Designing a nanobody against a YCII-related domain

A tryptophan, set in a helix near several glutamates, is the landmark of this site on a YCII-related domain-containing protein. The binder is a 125-residue nanobody.

Target sequence: MNKYLVIYHAPVSAVKAMASATDEEKAAAMQPWFAWKEEMGEHLLDMGSPLFGGLKLNDNGTAVASQKEVTGYSMIQAASYDQAKELLIGHPHLRNGACEIEVHEAISM

Starting nanobody: QVQLQESGGGLVQAGGSLRLSCAASGRTDIIVSIGWFRKAPGKEREFVAAIRFGLDKTYYADSVKGRFAFSRDNAKNTVYLQMNSLKPEDTAVYYCVANTYVVRRIAPEENFDYWGQGTQVTVSS

Computed backbone of the complex, before any changes:
Amino acid sequence: MNKYLVIYHAPVSAVKAMASATDEEKAAAMQPWFAWKEEMGEHLLDMGSPLFGGLKLNDNGTAVASQKEVTGYSMIQAASYDQAKELLIGHPHLRNGACEIEVHEAISM
Amino acid sequence: QVQLQESGGGLVQAGGSLRLSCAASGRTDIIVSIGWFRKAPGKEREFVAAIRFGLDKTYYADSVKGRFAFSRDNAKNTVYLQMNSLKPEDTAVYYCVANTYVVRRIAPEENFDYWGQGTQVTVSS
């Protein structure tokens, strides 16, 4: 089993829509994520969290706002990139307009 | 858009075997699961079997468990249902089905948005 960092991207319009959602709307939006979590079982190492307000640090110690539109993460394990991809097809994040998922193998050091 | 095409149906004597095939085309890159439902005359459509891609997890209705087996050919976007020890009550039209989103329970038919046209399986006594 290899570990993979899953990075969720969403455009600003999707983030604003979720920020204005009621508690009931947010809870309903999470139900498909819980279904994914249950199905994944041991493949899901960390469901992760929403991410906000990212910083980009430069070599001279300055910081600017990140422009990568990263809005969350998860950690999964799979036998290969091919399996990792299949575990993420149909993921609820991909049904929210122009949202995207990146997946990167976390190499053991 | 996902297109599903069944094949392999036919007439067989009780105790015999058939292998159903389902070839997927179109947007096959968005398929989460492929499965089979069947419709016998005078009965409701019922879940038969499904395979969840990536997990290699297969699901079977109790009435077919141990007699039917799924396999998948990823290179051809095709799944196979090997049906052994067939009984007259297995007589039905078999529909290949697919879904494109993660679901909590696989068996409800409302979870499948894509359906093939069906292939007839007839098991004579």
């Amino acid at each position: 089993m290899n570990k993979y960092l899953v990075i969720y991207h969403a455009p600003v319009s999707a983030v604003k829509a979720m920020a204005s959602a009621t508690d009931e709307e947010k809870a309903a939006a999470m139900q498909p994520w819980f279904a994914w979590k249950e199905e994944m079982g041991e493949h899901l190492l960390d469901m992760g969290s929403p991410l906000f307000g990212g910083l980009k640090l430069n070599d001279n110690g300055t910081a600017v706002a990140s422009q990568k539109e990263v809005t969350g993460y998860s950690m999964i394990q799979a036998a290969s990139y091919d399996q990792a991809k299949e575990l993420l097809i149909g993921h609820p994040h991909l049904r929210n307009g122009a949202c995207e998922i990146e997946v990167h193998e976390a190499i053991s050091m | 858009q996902v297109q599903l095409q069944e094949s392999g149906g036919g007439l067989v004597q009780a105790g015999g075997s058939l292998r159903l095939s389902c070839a997927a085309s179109g947007r096959t890159d968005i398929i989460v699961s492929i499965g089979w439902f069947r419709k016998a005359p005078g009965k409701e459509r019922e879940f038969v079997a499904a395979i969840r891609f990536g997990l290699d997890k297969t699901y079977y209705a109790d009435s077919v468990k141990g007699r039917f087996a799924f396999s998948r050919d990823n290179a051809k976007n095709t799944v196979y249902l090997q049906m052994n020890s067939l009984k007259p009550e297995d007589t039905a039209v078999y529909y290949c089905v697919a879904n494109t989103y993660v679901v909590r329970r696989i068996a409800p038919e409302e979870n499948f948005d894509y359906w093939g046209q069906g292939t007839q399986v007839t098991v004579s006594s």

Numbering runs sequentially along each chain rather than by an antibody scheme. All structures and binding effects here are a model's predictions, plausible guesses that have not been measured.

At the start, the nanobody's CDR1 loop meets the target's I89. CDR2 faces target E39, H43, Q83, E86 and L87, and framework R72 forms a salt bridge with E86. CDR3 reaches target A35, W36, E38, G90 and R95. Each mutant carries one or more swaps in the nanobody and is compared with the baseline, the best design so far.

1. Q: What does R104S do in CDR3? A: Computed binding is essentially unchanged. R104 forms a salt bridge with the target's E38, whereas the short serine only grazes target A35. That charge pair therefore seems dispensable here. With nothing gained, the baseline keeps its arginine.

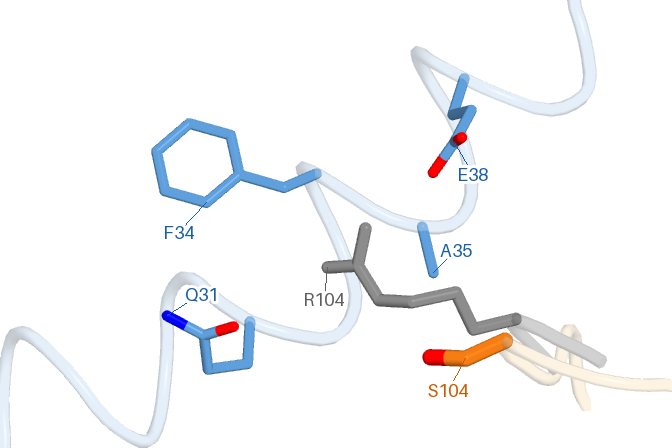
R104S near target Q31, F34, A35 and E38, with the old side chain gray, the new one orange and the target's residues blue. These views use one predicted model apiece and draw its polar contacts as dashes; a bond that most other predictions lack is treated as absent in the text.

2. Q: How does G54F fare in CDR2? A: It is computed to be highly unfavorable. G54 hydrogen-bonds through its backbone to the target's Q83 and E86, and the mutant cannot be placed reliably on the target. Glycine allows close approach and unusual backbone angles, so a phenyl ring probably crowds the surface or distorts the loop.

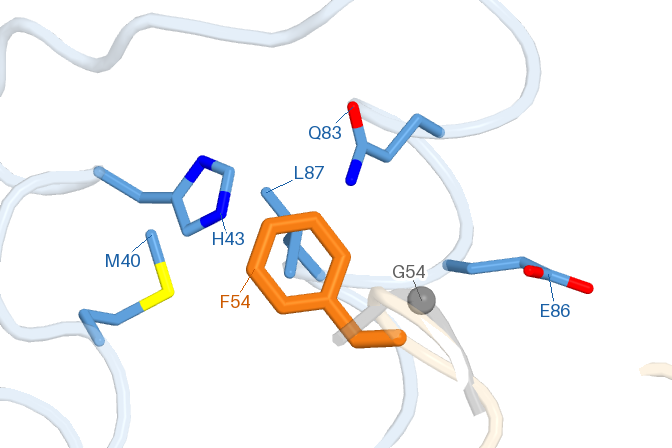
G54F laid onto the baseline pose, by target M40, H43, Q83, E86 and L87.

3. Q: What follows from T100L in CDR3? A: Computed binding goes down sharply, and the pose becomes uncertain. T100 only brushes the target's G90, so its contacts do not explain the loss. Its small, polar side chain may support the loop's shape in a way leucine cannot.

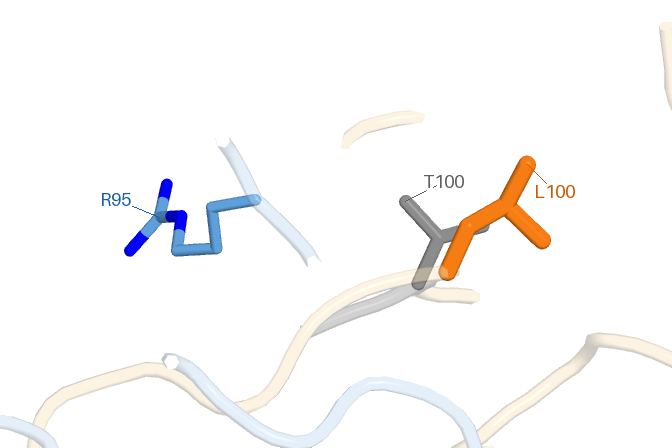
T100L beside target R95.

4. Q: What about R52K+Y101S, spanning CDR2 and CDR3? A: This is a much poorer predicted binder, with no dependable pose. In the baseline, R52 forms a salt bridge with the target's E39 and hydrogen-bonds to the backbone of E86, while Y101 rests against target R95. Lysine keeps the charge but lacks arginine's broad hydrogen-bonding head, and serine gives up the ring. Either could be responsible.

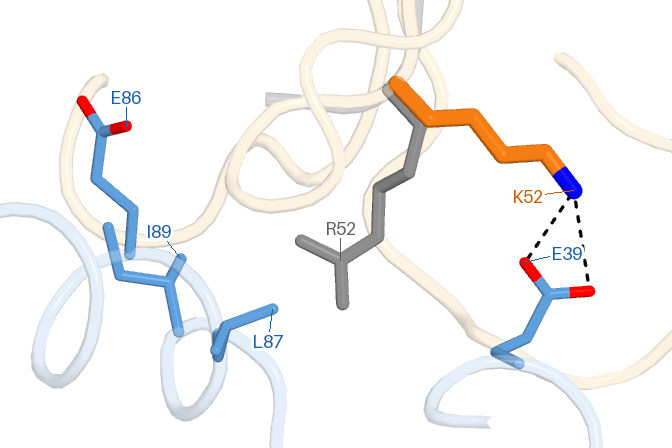
R52K among target E39, E86, L87 and I89.

5. Q: Where does G54L+Y101P+V102L lead? A: Computed binding goes down steeply, leaving no clear docking arrangement. Baseline V102 nestles against the target's A35 and W36 and shares a backbone hydrogen bond with G90. Leucine may be too large there, and proline may bend CDR3. A bulky residue at nanobody position 54, as in mutant 2, could also account for the result.

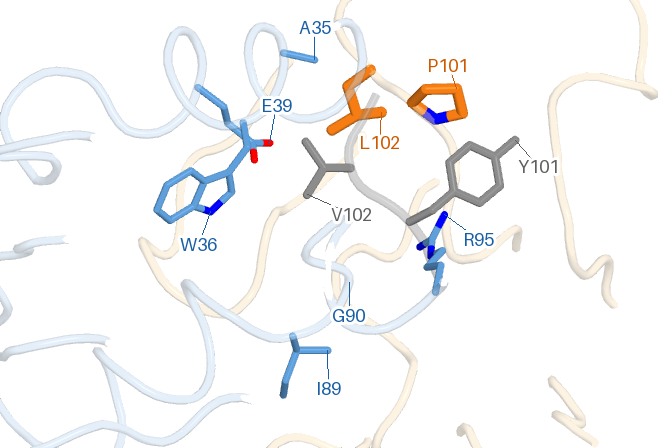
V102L and Y101P laid onto the baseline pose, near target A35, W36, G90 and R95.

6. Q: How does R52H+T100P+V102E compare? A: The combination is computed to be strongly unfavorable, and its placement is unresolved. Histidine is shorter than arginine and usually neutral, a weak partner for the target's E39. Glutamate brings charge to the nonpolar patch at target A35 and W36, and proline constrains CDR3. These possible costs cannot be separated.

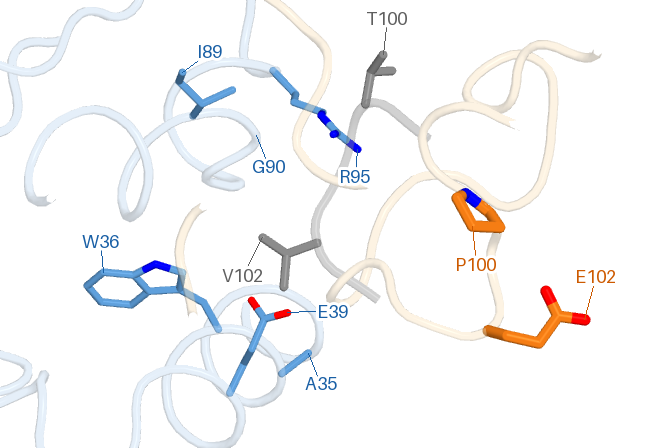
V102E and T100P laid onto the baseline pose, near target A35, W36, E39 and R95.

7. Q: What happens with F53L+V102P+R105Y? A: The mutant is a far poorer predicted binder, without a trustworthy pose. In the baseline, F53 of CDR2 skims the target's E86, and R105 of CDR3 has no lasting contact. Proline at 102 lacks the amide hydrogen that valine can offer target G90, but three simultaneous swaps cannot show whether that matters.

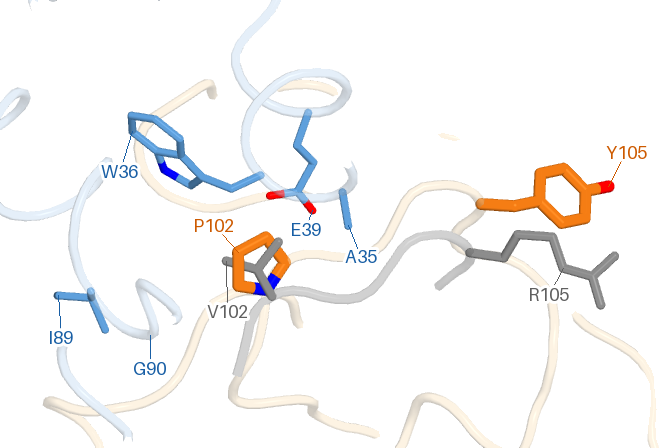
V102P and R105Y, with target A35, W36, E39, I89 and G90.

8. Q: What is the effect of V32P in CDR1? A: Computed binding holds about level. Valine lies against the target's I89, and proline touches both I89 and G90. Nanobody R52 adds a hydrogen bond to the backbone of target L87, and V102 settles against G90. These extra contacts bring no clear benefit, so the swap is not adopted.

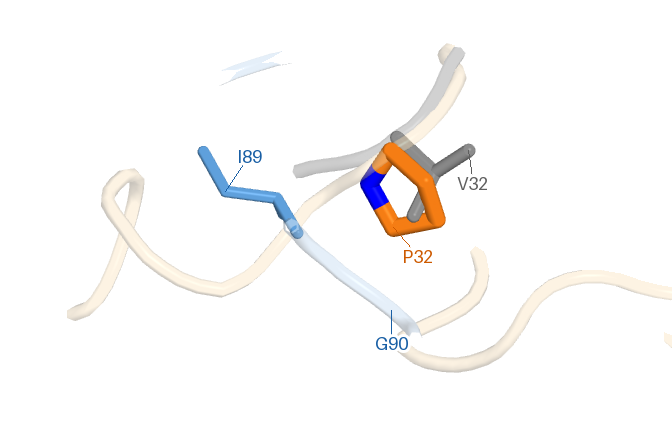
V32P next to target I89 and G90.

9. Q: And I30Y, also in CDR1? A: It is computed to be unfavorable. Isoleucine and tyrosine both make only glancing contact with the target's I89. The larger ring finds no new partner, and the contacts leave the decline unexplained.

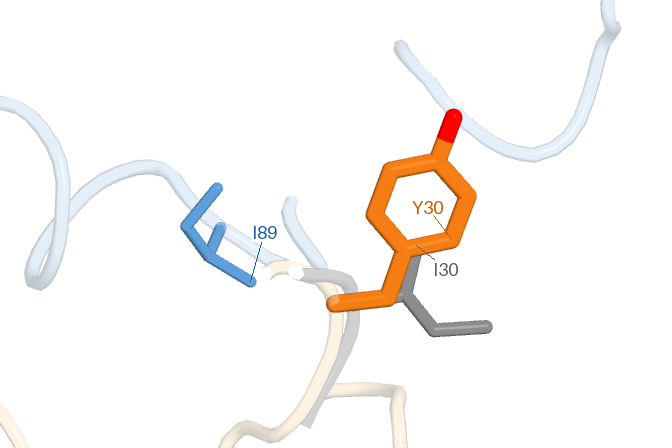
I30Y near target I89.

10. Q: What comes of I34V+F53L+F112Y, one swap per CDR? A: Computed binding goes down, and the pose is doubtful. Nanobody I34 and F112 make no persistent target contact, and F53 merely grazes the target's E86. An indirect effect on loop support is possible. F53L also appears in mutant 7, which casts suspicion on it without isolating it.

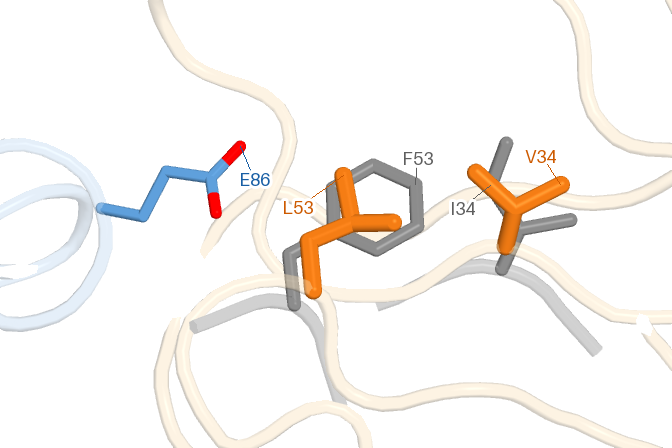
F53L and I34V, with target E86.

11. Q: How does F53D+G54N+Y101W perform? A: It is a much poorer predicted binder that finds no convincing position. Aspartate brings negative charge near the target's E86, asparagine adds a side chain where G54 approaches Q83 and E86, and tryptophan enlarges the ring facing target R95. Repulsion or crowding is plausible, though no single swap can be blamed.

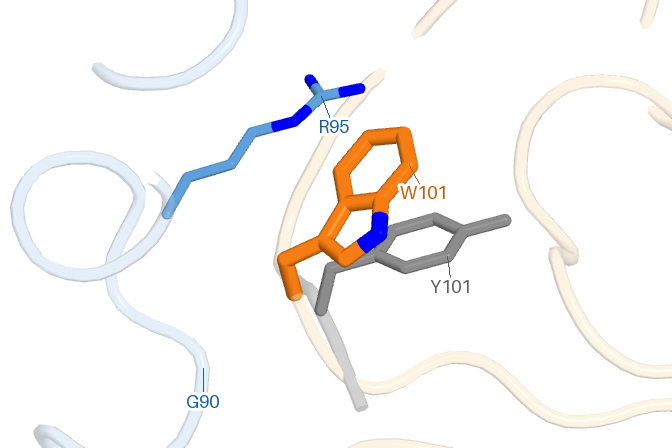
Y101W by target G90 and R95.

12. Q: What does R52Y+G54Y+Y101D bring? A: Computed binding goes down by a wide margin, with no reliable pose. Aspartate could in principle pair with the target's R95. However, tyrosine at 52 cannot form a salt bridge with target E39, and another ring replaces G54, so the CDR2 swaps may mask whatever the aspartate does. The starting design remains the baseline.

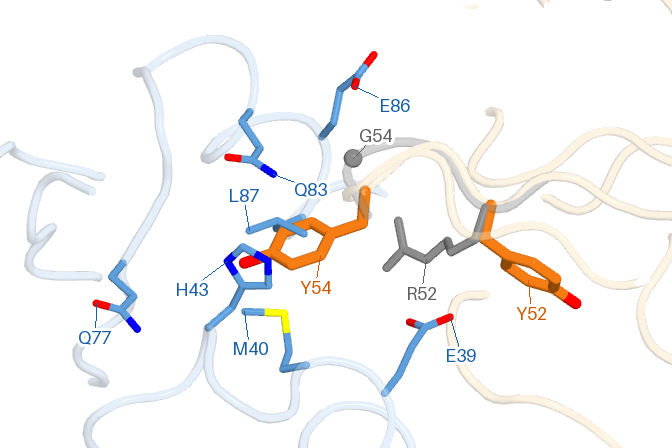
G54Y and R52Y laid onto the baseline pose, near target E39, H43, Q83, E86 and L87.

13. Q: What does N99R do in CDR3? A: It is computed to be favorable. The asparagine has no regular partner, while the longer, positive arginine forms a salt bridge with the target's E39. Nanobody R52 and L55 stop pressing against E39, but the new charge pair apparently outweighs that. This mutant becomes the baseline.

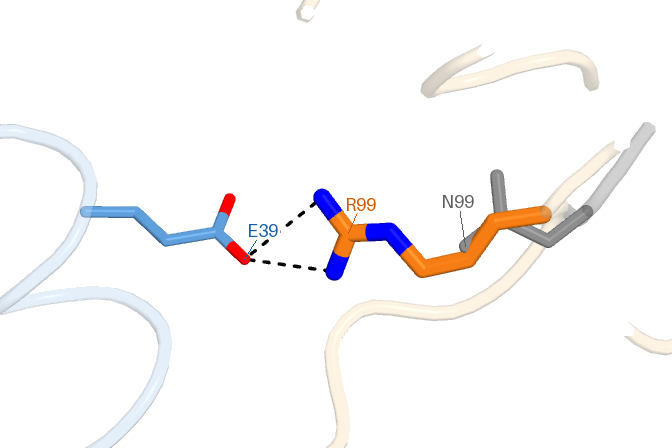
N99R with target E39.

14. Q: How does V102P+R105N fare in CDR3? A: Computed binding goes up. Proline gives up valine's contacts with the target's G90, including the backbone hydrogen bond, but keeps A35 and W36 and reaches target P92. Its compact ring may suit this nonpolar patch. Position 105 stays clear of the target. Elsewhere, nanobody R52 leans on target E39 again and R104 hydrogen-bonds to target Q31, although nanobody D56 comes near the like-charged target E86. V102P also appears in mutant 7, so its accompanying residues evidently matter. Both swaps are carried forward, with neither credited alone.

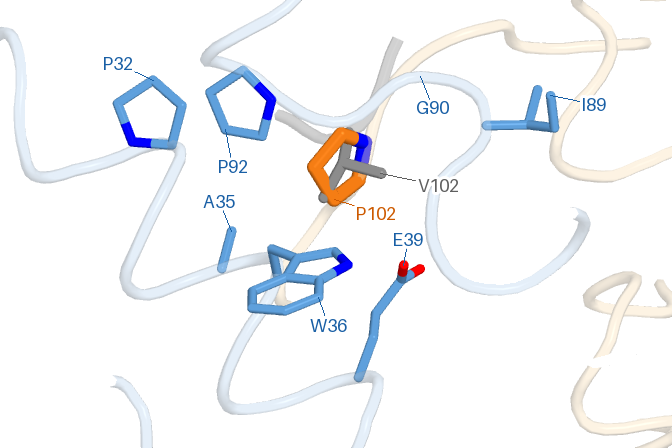
V102P among target P32, A35, W36, G90 and P92.

15. Q: What is the result of V32P+I34V+Y101R? A: This is a better predicted binder. The new proline extends valine's contact with the target's I89 to G90, and position 34 still does not engage the target. R101 lies along target R95 as tyrosine did, despite their like charges, perhaps because arginine's flat head can stack. Nanobody R52 gains contact with target L87 and hydrogen bonds to the backbones of L87 and I89, while the D56 repulsion disappears. V32P alone makes little difference on the earlier baseline, so the credit stays shared. All three swaps enter the baseline.

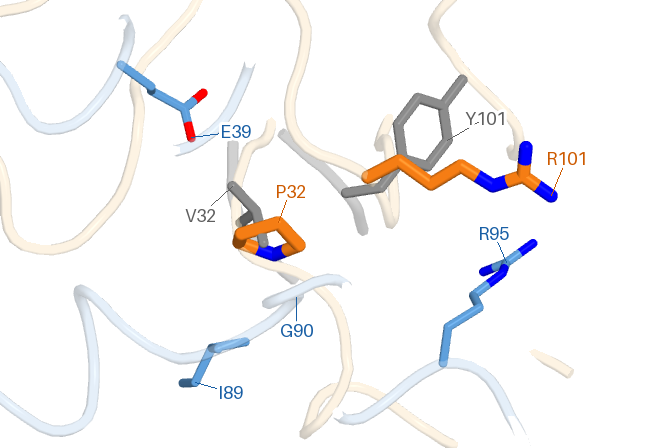
V32P and Y101R, with target E39, I89, G90 and R95.

16. Q: What happens with I30K+R52N+R99H? A: The set is computed to be very unfavorable, and the pose is no longer secure. Both nanobody arginines that pair with the target's E39 are replaced, and asparagine is probably too short to reproduce R52's bonds to the backbone of target E86, L87 and I89. Those losses are the likelier cause, though lysine at the lightly engaged position 30 may contribute.

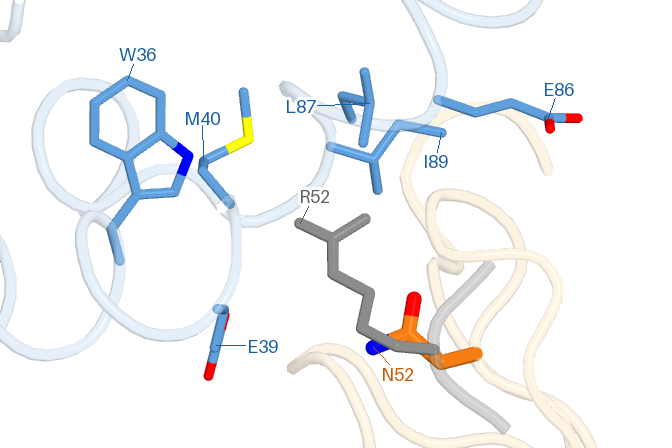
R52N near target W36, E39, E86, L87 and I89.

17. Q: Where does R52Y+G54H+R101E lead? A: Computed binding goes down heavily, with no credible placement. Glutamate would replace a like charge beside the target's R95 with an opposite one. Yet the mutant also removes R52's charge and puts a ring where G54 meets target Q83 and E86. As in mutant 12, the acid's own effect cannot be read, and the baseline stands.

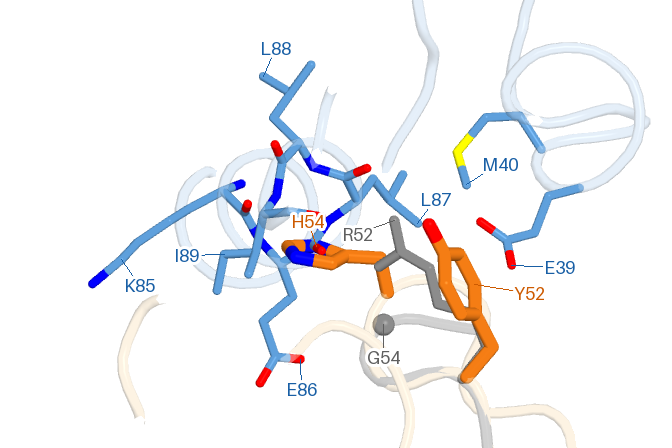
R52Y and G54H laid onto the baseline pose, near target E39, M40, E86, L87 and I89.

The best design is mutant 15, carrying V32P+I34V+N99R+Y101R+V102P+R105N. It is a far better predicted binder than the start, and its modelled interface is moderately confident.

Final nanobody: QVQLQESGGGLVQAGGSLRLSCAASGRTDIIPSVGWFRKAPGKEREFVAAIRFGLDKTYYADSVKGRFAFSRDNAKNTVYLQMNSLKPEDTAVYYCVARTRPVRNIAPEENFDYWGQGTQVTVSS

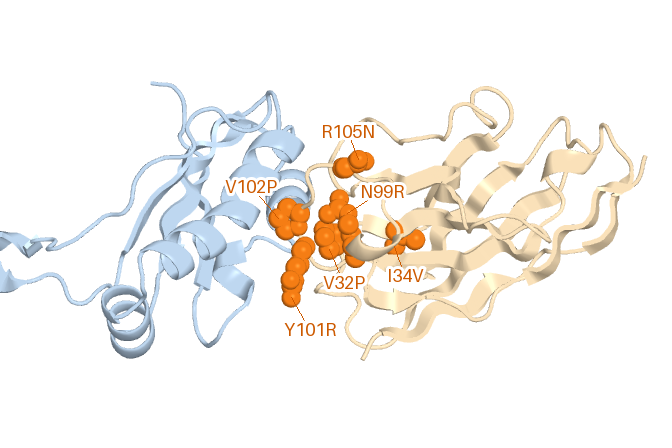
The final complex, with the target pale blue, the nanobody pale orange and the side chains that differ from the start as orange spheres.

What does this target want? The predictions favor positive charge toward its glutamates: nanobody R52 and R99 at E39, and R72 at E86. N99R is the only swap that improves computed binding on its own. R52 also bonds to the target's backbone, and every mutant replacing it scores much worse, though always alongside other swaps. The salt bridge from R104 to target E38 appears optional.

They also favor a close fit. Nanobody G54 lets the backbone meet target Q83 and E86, while L55 covers target H43 and L87. Compact nonpolar residues, valine or proline, suit position 32 against target I89 and position 102 against target A35 and W36. Near target R95, the final design uses a hydrogen bond from T100 and a long, flat side chain at 101.

The predictions argue against bulk at nanobody position 54, leucine at 100, tyrosine at 30 and, less directly, giving up R52.